Shaping a minibinder for a Nocardioides DUF1795 protein

The target is a DUF1795 domain-containing protein from Nocardioides. Its binding site is a stretch of beta sheet rich in valine and threonine, bordered by a helix and several loops.

Target sequence: MPAGWEVHDRPAEGALLVVREPAGADPPAFRANLVVTAVPVGGLSFRDWQAGSDEILARALEDYLLVDLERLSVGGRPGGRRLAHHAGPRGEALTLEQWVTLVDGVGHTLTATVATGRYDELADLLATAAASWRPDPLGGTGAR

The starting minibinder, 64 residues long: MIIDEMIEEFKRILRNPDKKERLRLFDEFVEKYSEIMGPDNPIFLIIKSALYIILIIHQFAYPN

Modelled complex:
């Protein structure tokens, strides 16, 4: 995870980890963050899980625009990456980037959100965090 | 349709300005739709997870 960022371990049921950029003396209007979730998806395939997730994101996020989907290794396992834009609740432009993998019926997701104007500045830091991420082998199956 | 109802209710929760109240309302939302759809329904679990990600982003992203 990014060095010097604030760490919130299991801040709520279903959120295994939240990491948030430090406020500093001049905090940004939108603080970049990384959220780790794990959800049991039963016998759903990776494709069905991701199609369902994208449908919900598209319905729930204002002005959702899917920018990129790619298959890549996540935590040493087959996985995927999503890049999307949307409007935040204050009308601001946000960029969402997710890394996902399916392990033994549990869908693991790392979600990064940044102000769109800052994505170029932060992209390598986010990619490094994702490359170092090892989804919990036990998953979040106890999050009922 | 039930999914549309869930999303509209979630959007009302997000518009609440009180961070703690948003979390409490989402807990009630989860309990309500868990009973309606079944707590192990994969469609419910996908919806819950996706909406929870959005809620947590909102909770942590803005300075307070």
């Amino acid at each position: 995870m990014p060095a010097g960022w604030e760490v919130h371990d299991r801040p709520a049921e279903g959120a295994l980890l939240v990491v948030r950029e430090p406020a500093g003396a001049d905090p940004p209007a939108f603080r970049a963050n990384l959220v780790v979730t794990a959800v049991p998806v039963g016998g759903l395939s990776f494709r069905d899980w991701q199609a369902g997730s994208d449908e919900i994101l598209a319905r729930a996020l204002e002005d959702y625009l899917l920018v990129d989907l790619e298959r890549l290794s996540v935590g040493g396992r087959p996985g995927g990456r999503r890049l999307a834009h949307h409007a935040g609740p204050r009308g601001e432009a946000l960029t969402l980037e997710q890394w996902v993998t399916l392990v033994d019926g549990v869908g693991h997701t790392l979600t990064a959100t940044v102000a769109t104007g800052r994505y170029d500045e932060l992209a390598d830091l986010l990619a490094t965090a994702a490359a170092s991420w090892r989804p919990d082998p036990l998953g979040g199956t106890g999050a009922r | 349709m039930i999914i549309d109802e869930m999303i509209e209710e979630f959007k009302r929760i997000l518009r609440n300005p009180d961070k703690k109240e948003r979390l409490r309302l989402f807990d009630e939302f989860v309990e309500k739709y868990s009973e309606i759809m079944g707590p192990d329904n994969p469609i419910f679990l996908i919806i819950k997870s996706a909406l929870y990600i959005i809620l947590i982003i909102h909770q942590f992203a803005y300075p307070n």

No experiments stand behind these structures or binding outcomes; all are predictions. Each design adds binder mutations to the incumbent, the best design up to that point.

The first design combines L45H and I57V. Binder L45 only grazes target V39 and P40, while I57 rests on target F30 and T113. The predicted annotation for the pair: affinity-enhancing. H45 settles against target P40, and V57 keeps both of isoleucine's partners. Either could be improving the fit, and both carry forward in the new incumbent.

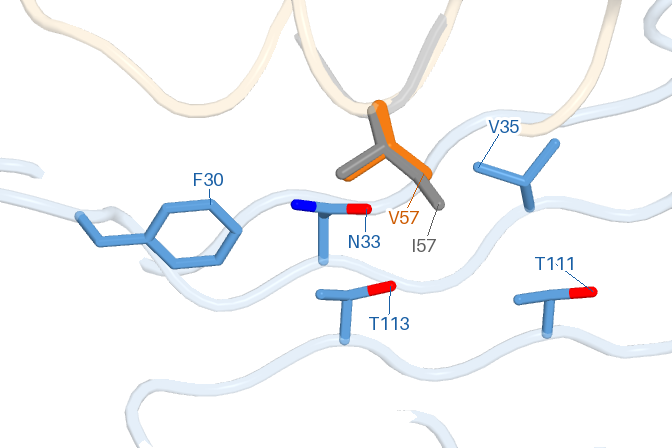
I57V beside target F30 and T113, with the old side chain gray, the new one orange and target residues blue. Only one of the repeated predictions is pictured each time, with dashes for its possible hydrogen bonds; the discussion ignores those that don't recur across predictions.

Next come I46M, V57H and F60D. Binder I46 touches target V41, W49 and G52, V57 meets target T113, and F60 lies against target H8, P11, V18 and R20. So here's the deal with this variant: it is predicted to bind far worse. H57 hydrogen-bonds to target T113 and D60 forms a salt bridge with target R20, but these probably cannot repay the loss of the phenyl ring's broad packing.

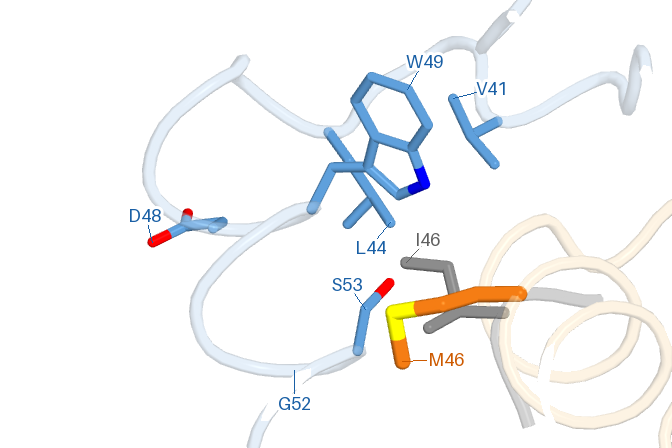
I46M near target V41, W49, G52 and S53.

I3V shortens a residue touching target R59, and K20E reverses a charge with no steady target partner. Introducing them is expected to leave binding about the same. V3 still reaches target R59 and E20 stays unengaged, which may explain the indifference. The incumbent stays.

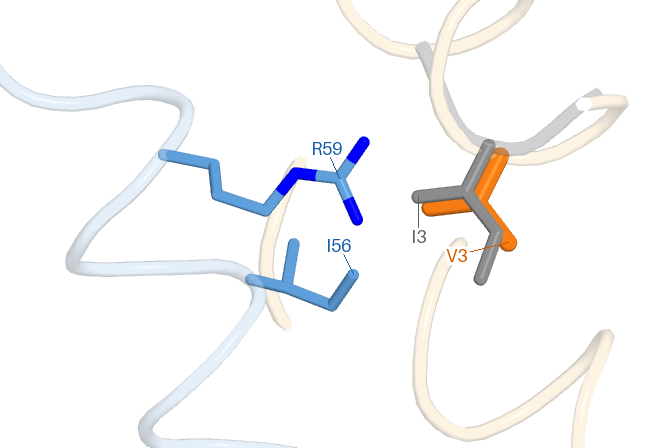
I3V beside target I56 and R59.

The next design carries I7V, I56H and P63D. Binder I7 touches target R59 and A60, binder I56 sits on target V35, and P63 brushes target P28 and A29. Here's what the trio does to this binder: it raises predicted affinity. H56 keeps target V35, adds A12 and A15, and hydrogen-bonds to the backbone of target E13. D63 forms a salt bridge with target R31, while V7 keeps the old partners. Adding polar bonds with little loss of packing plausibly helps, though the credit cannot be divided. This becomes the incumbent.

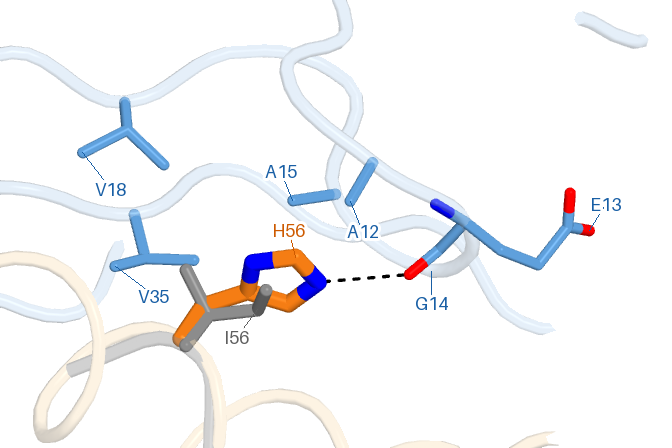
I56H among target A12, E13, A15 and V35.

L23F, I46L and A61R follow. Binder L23 touches target A12, I46 fits against target V41, W49, G52 and S53, and A61 meets target F30 while sharing a backbone hydrogen bond with target R31. Basically, these mutations push predicted binding sharply downward. F23 has no steady contact, L46 keeps only target W49 and G52, and R61 trades alanine's interactions for target P89. Any of these losses could matter.

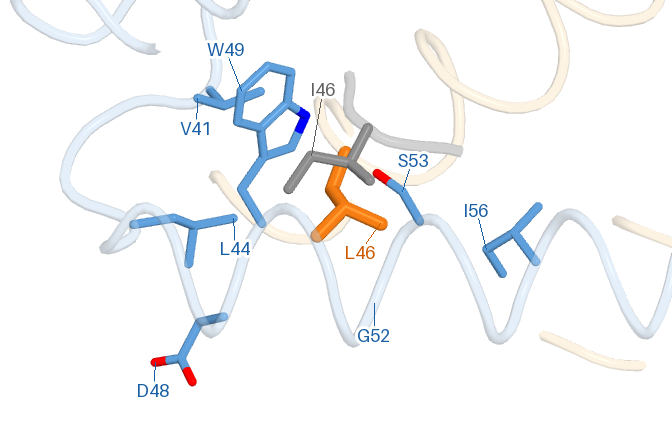
I46L near target V41, W49, G52 and S53.

D4R alters the binder's salt-bridge partner for target R59, and A50Y enlarges a residue facing target I56. The predicted annotation: strongly affinity-reducing. R4 puts a positive charge beside target R59, while Y50 contacts target S53, I56 and L57, hydrogen-bonding to the serine. Charge repulsion, crowding against the target helix, or both are likely causes.

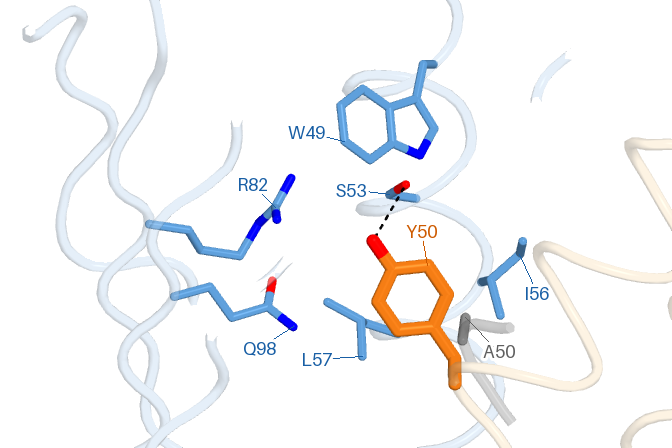
A50Y beside target S53, I56 and L57.

Now take K11A, P42L and F60W. Binder K11 engages target R59, A60 and, through a salt bridge, E62. P42 touches target V41 and L44, and F60 occupies the patch around target V18. The deal with this variant is much weaker modelled binding. A11 loses its contacts, L42 loses target L44, and W60 exchanges target P11 for V19. The missing lysine bonds may matter as much as the larger ring.

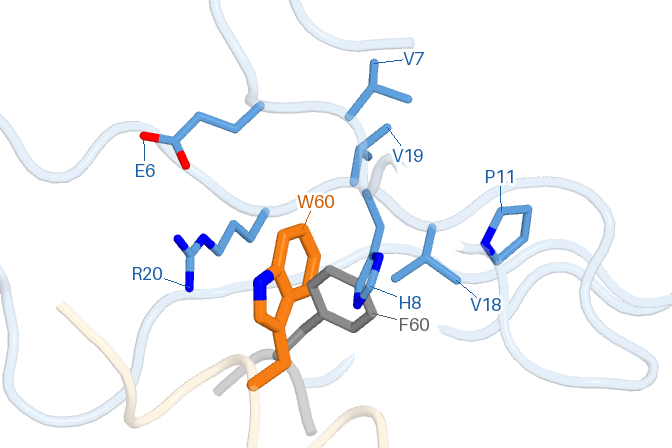
F60W among target H8, P11, V18, V19 and R20.

Another design joins Y52N, A61M and Y62V. Binder Y52 lies on target E13 and G14, and A61 bonds to the backbone of target R31. Y62 touches target F30, P89 and R90 and hydrogen-bonds to target E92. Introducing these mutations is predicted to lower binding greatly. N52 bonds to the backbone of target E13 as binder H56 lets go of it. M61 gains packing but loses its backbone bond, and V62 hardly reaches the target. As with arginine, bulk at position 61 may pry the backbones apart.

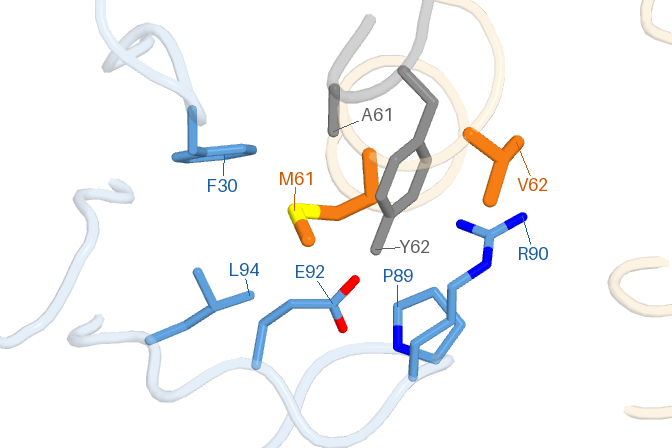
A61M and Y62V near target F30, P89, R90 and E92, with the old binder laid onto the new pose.

I53T and V57T put hydroxyl groups over the sheet, where binder I53 touches target T37 and T111 and V57 touches target T113. Here's what they do: they lower computed affinity. T53 loses target T37, while T57 keeps its partner. Neither gains a hydrogen bond to the target, so they may be burying polar groups without compensation.

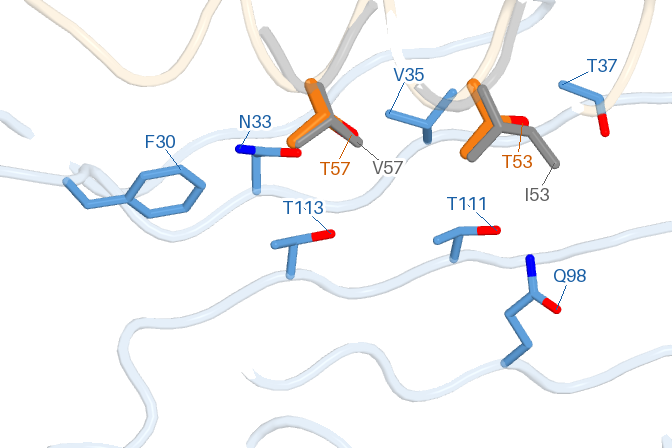
I53T and V57T over target T37, T111 and T113.

H45L restores the original leucine where histidine touches target P40, and Y62V removes the ring lying against target F30, P89, R90 and E92. Basically, the pair pushes predicted binding downward. L45 still meets target P40. V62 touches target P89 and makes a backbone hydrogen bond with R90, but loses target F30 and E92, which seems the likelier cost.

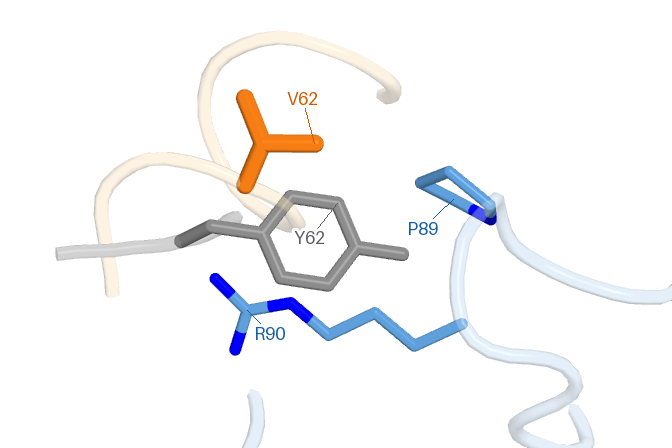
Y62V beside target P89 and R90, with the old binder overlaid on the new pose.

Y52N and Y62V then appear with A61 intact, replacing the tyrosines beside target E13 and P89, respectively. The computed annotation: affinity-reducing. N52 again takes over binder H56's bond to target E13, and V62 touches only target P89 and R90. The drop is milder than with A61M included, suggesting that methionine does harm of its own in that combination.

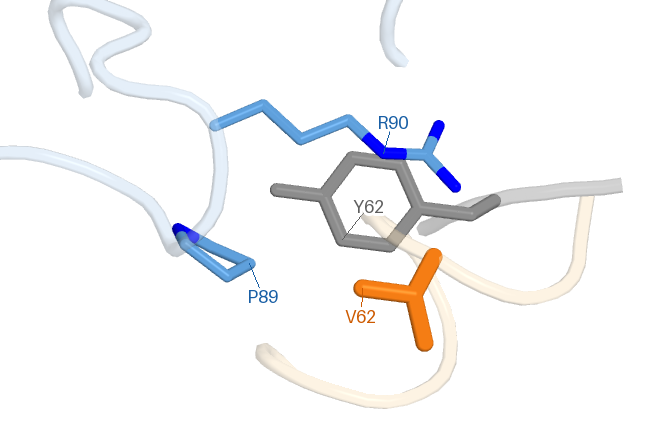
Y62V near target P89 and R90, with the old binder superimposed on the new pose.

V57L and F60M keep both positions hydrophobic, where valine touches target T113 and phenylalanine spans target H8, P11, V18 and R20. Here's the deal: the variant is expected to bind far worse. L57 adds target F30 and L94, but M60 gives up target H8, P11 and V18 for N33. Hydrophobicity alone appears insufficient, perhaps because a flexible chain cannot cover the surface as a flat ring does.

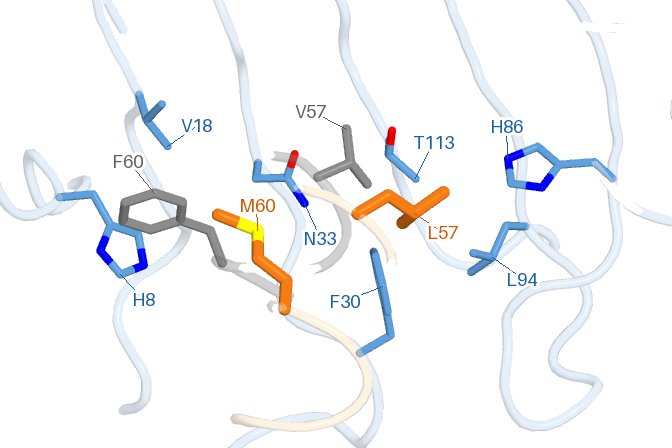
V57L and F60M among target H8, V18, F30, N33, L94 and T113.

I53Y, H56F and F60H change the binder residues on target T37 and T111, the target's E13 loop and its V18 patch, respectively. Introducing them is predicted to cut binding steeply. Y53 hydrogen-bonds to target T113, and H60 to target R20, R31 and N33. However, F56 leaves the loop and H60 leaves most of the patch, so the new bonds probably cost more than they return.

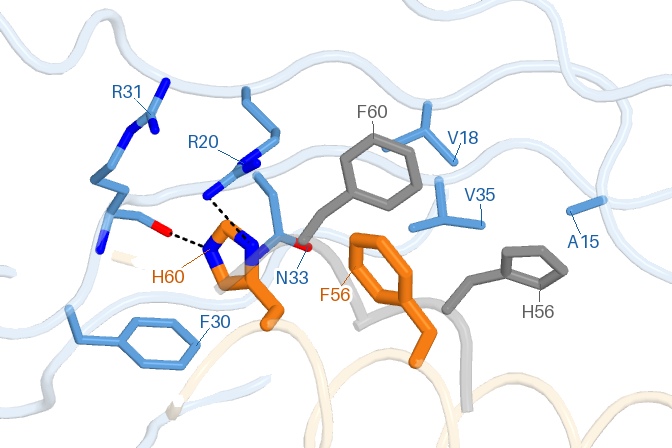
H56F and F60H near target V18, R20, R31, N33 and V35.

V7L enlarges a residue touching target R59 and A60, and D63I removes the charge paired with target R31. What this does to the binder is lower its modelled affinity severely. L7 loses target A60, and I63 lies against target A23, P27 and R31 without a salt bridge. Binder K11 also loses its bridge to target E62, so weaker charge pairing is a plausible cause.

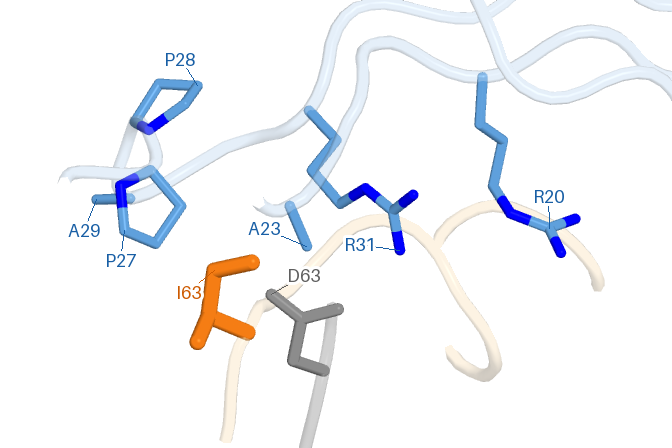
D63I beside target A23, P27 and R31.

I53L reshapes the side chain on target T37 and T111, while Y62H replaces the ring reaching target F30, P89, R90 and E92. Basically, they push expected binding far downward. L53 swaps target T37 for V35, and H62 makes only a hydrogen bond to target R90. Both isoleucine's branching and tyrosine's reach may be important.

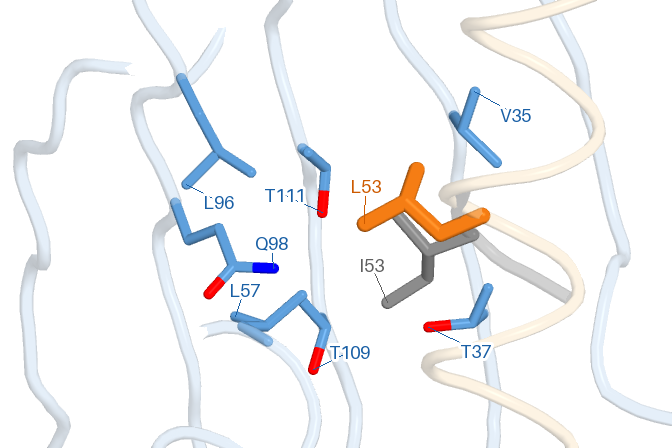
I53L over target V35, T37 and T111.

I46Q, Y52N and V57F alter the binder's contacts around target W49, E13 and T113, respectively. The predicted annotation: strongly affinity-reducing. Q46 bonds to the backbone of target W49 but loses V41 and S53. N52 bonds to the target's E13 loop as binder H56 loses its bond there, and F57 reaches target H86 while binder Y62 loses packing with target E92. The new contacts seem to come at the expense of established ones.

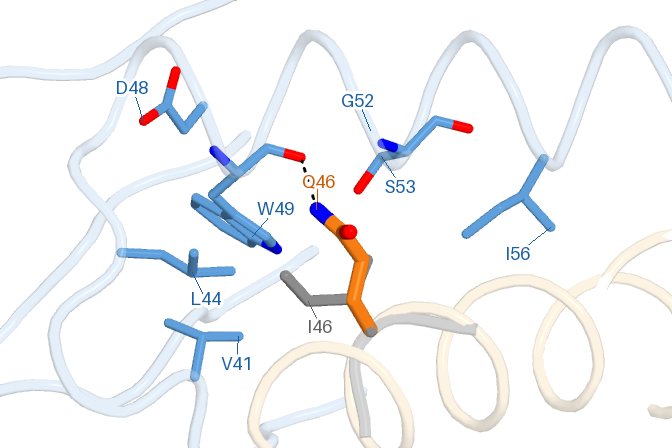
I46Q near target V41, W49, G52 and S53.

The best design overall is the fourth, carrying I7V, L45H, I56H, I57V and P63D. It is predicted to bind far better than the start, with a confidently modelled interface.

Final sequence: MIIDEMVEEFKRILRNPDKKERLRLFDEFVEKYSEIMGPDNPIFHIIKSALYIILHVHQFAYDN

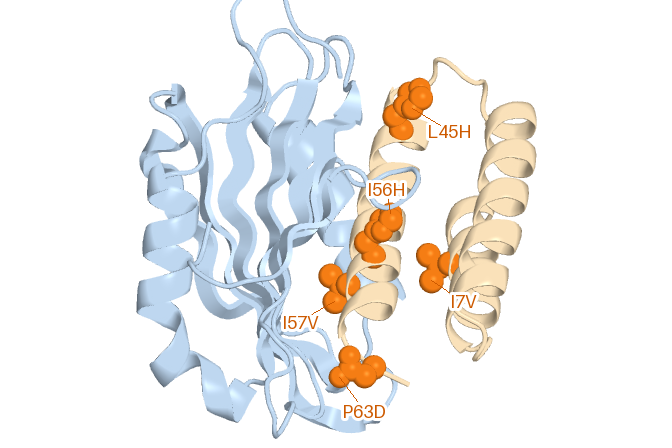
The final complex, with the target pale blue, the binder pale orange and side chains that differ from the start as orange spheres.

The predictions favor a binder whose third helix lays closely fitted nonpolar side chains along the site: I46 and a small A50 against the target helix, with I53 and V57 over the sheet. They favor aromatic rings at binder Y52, F60 and Y62, and a small A61 that lets the backbones pair. Around the edges, the preferred binder has H45 on target P40, H56 bonded to the backbone of target E13, and D4, K11 and D63 paired with target R59, E62 and R31.

Because the mutations come in groups, most individual preferences remain inferences. Taken together, the predictions argue against polar residues over the sheet, bulk at binder positions 50 and 61, replacing those three aromatic rings, and breaking the charge pairs. A new hydrogen bond looks most useful when the packing around it survives.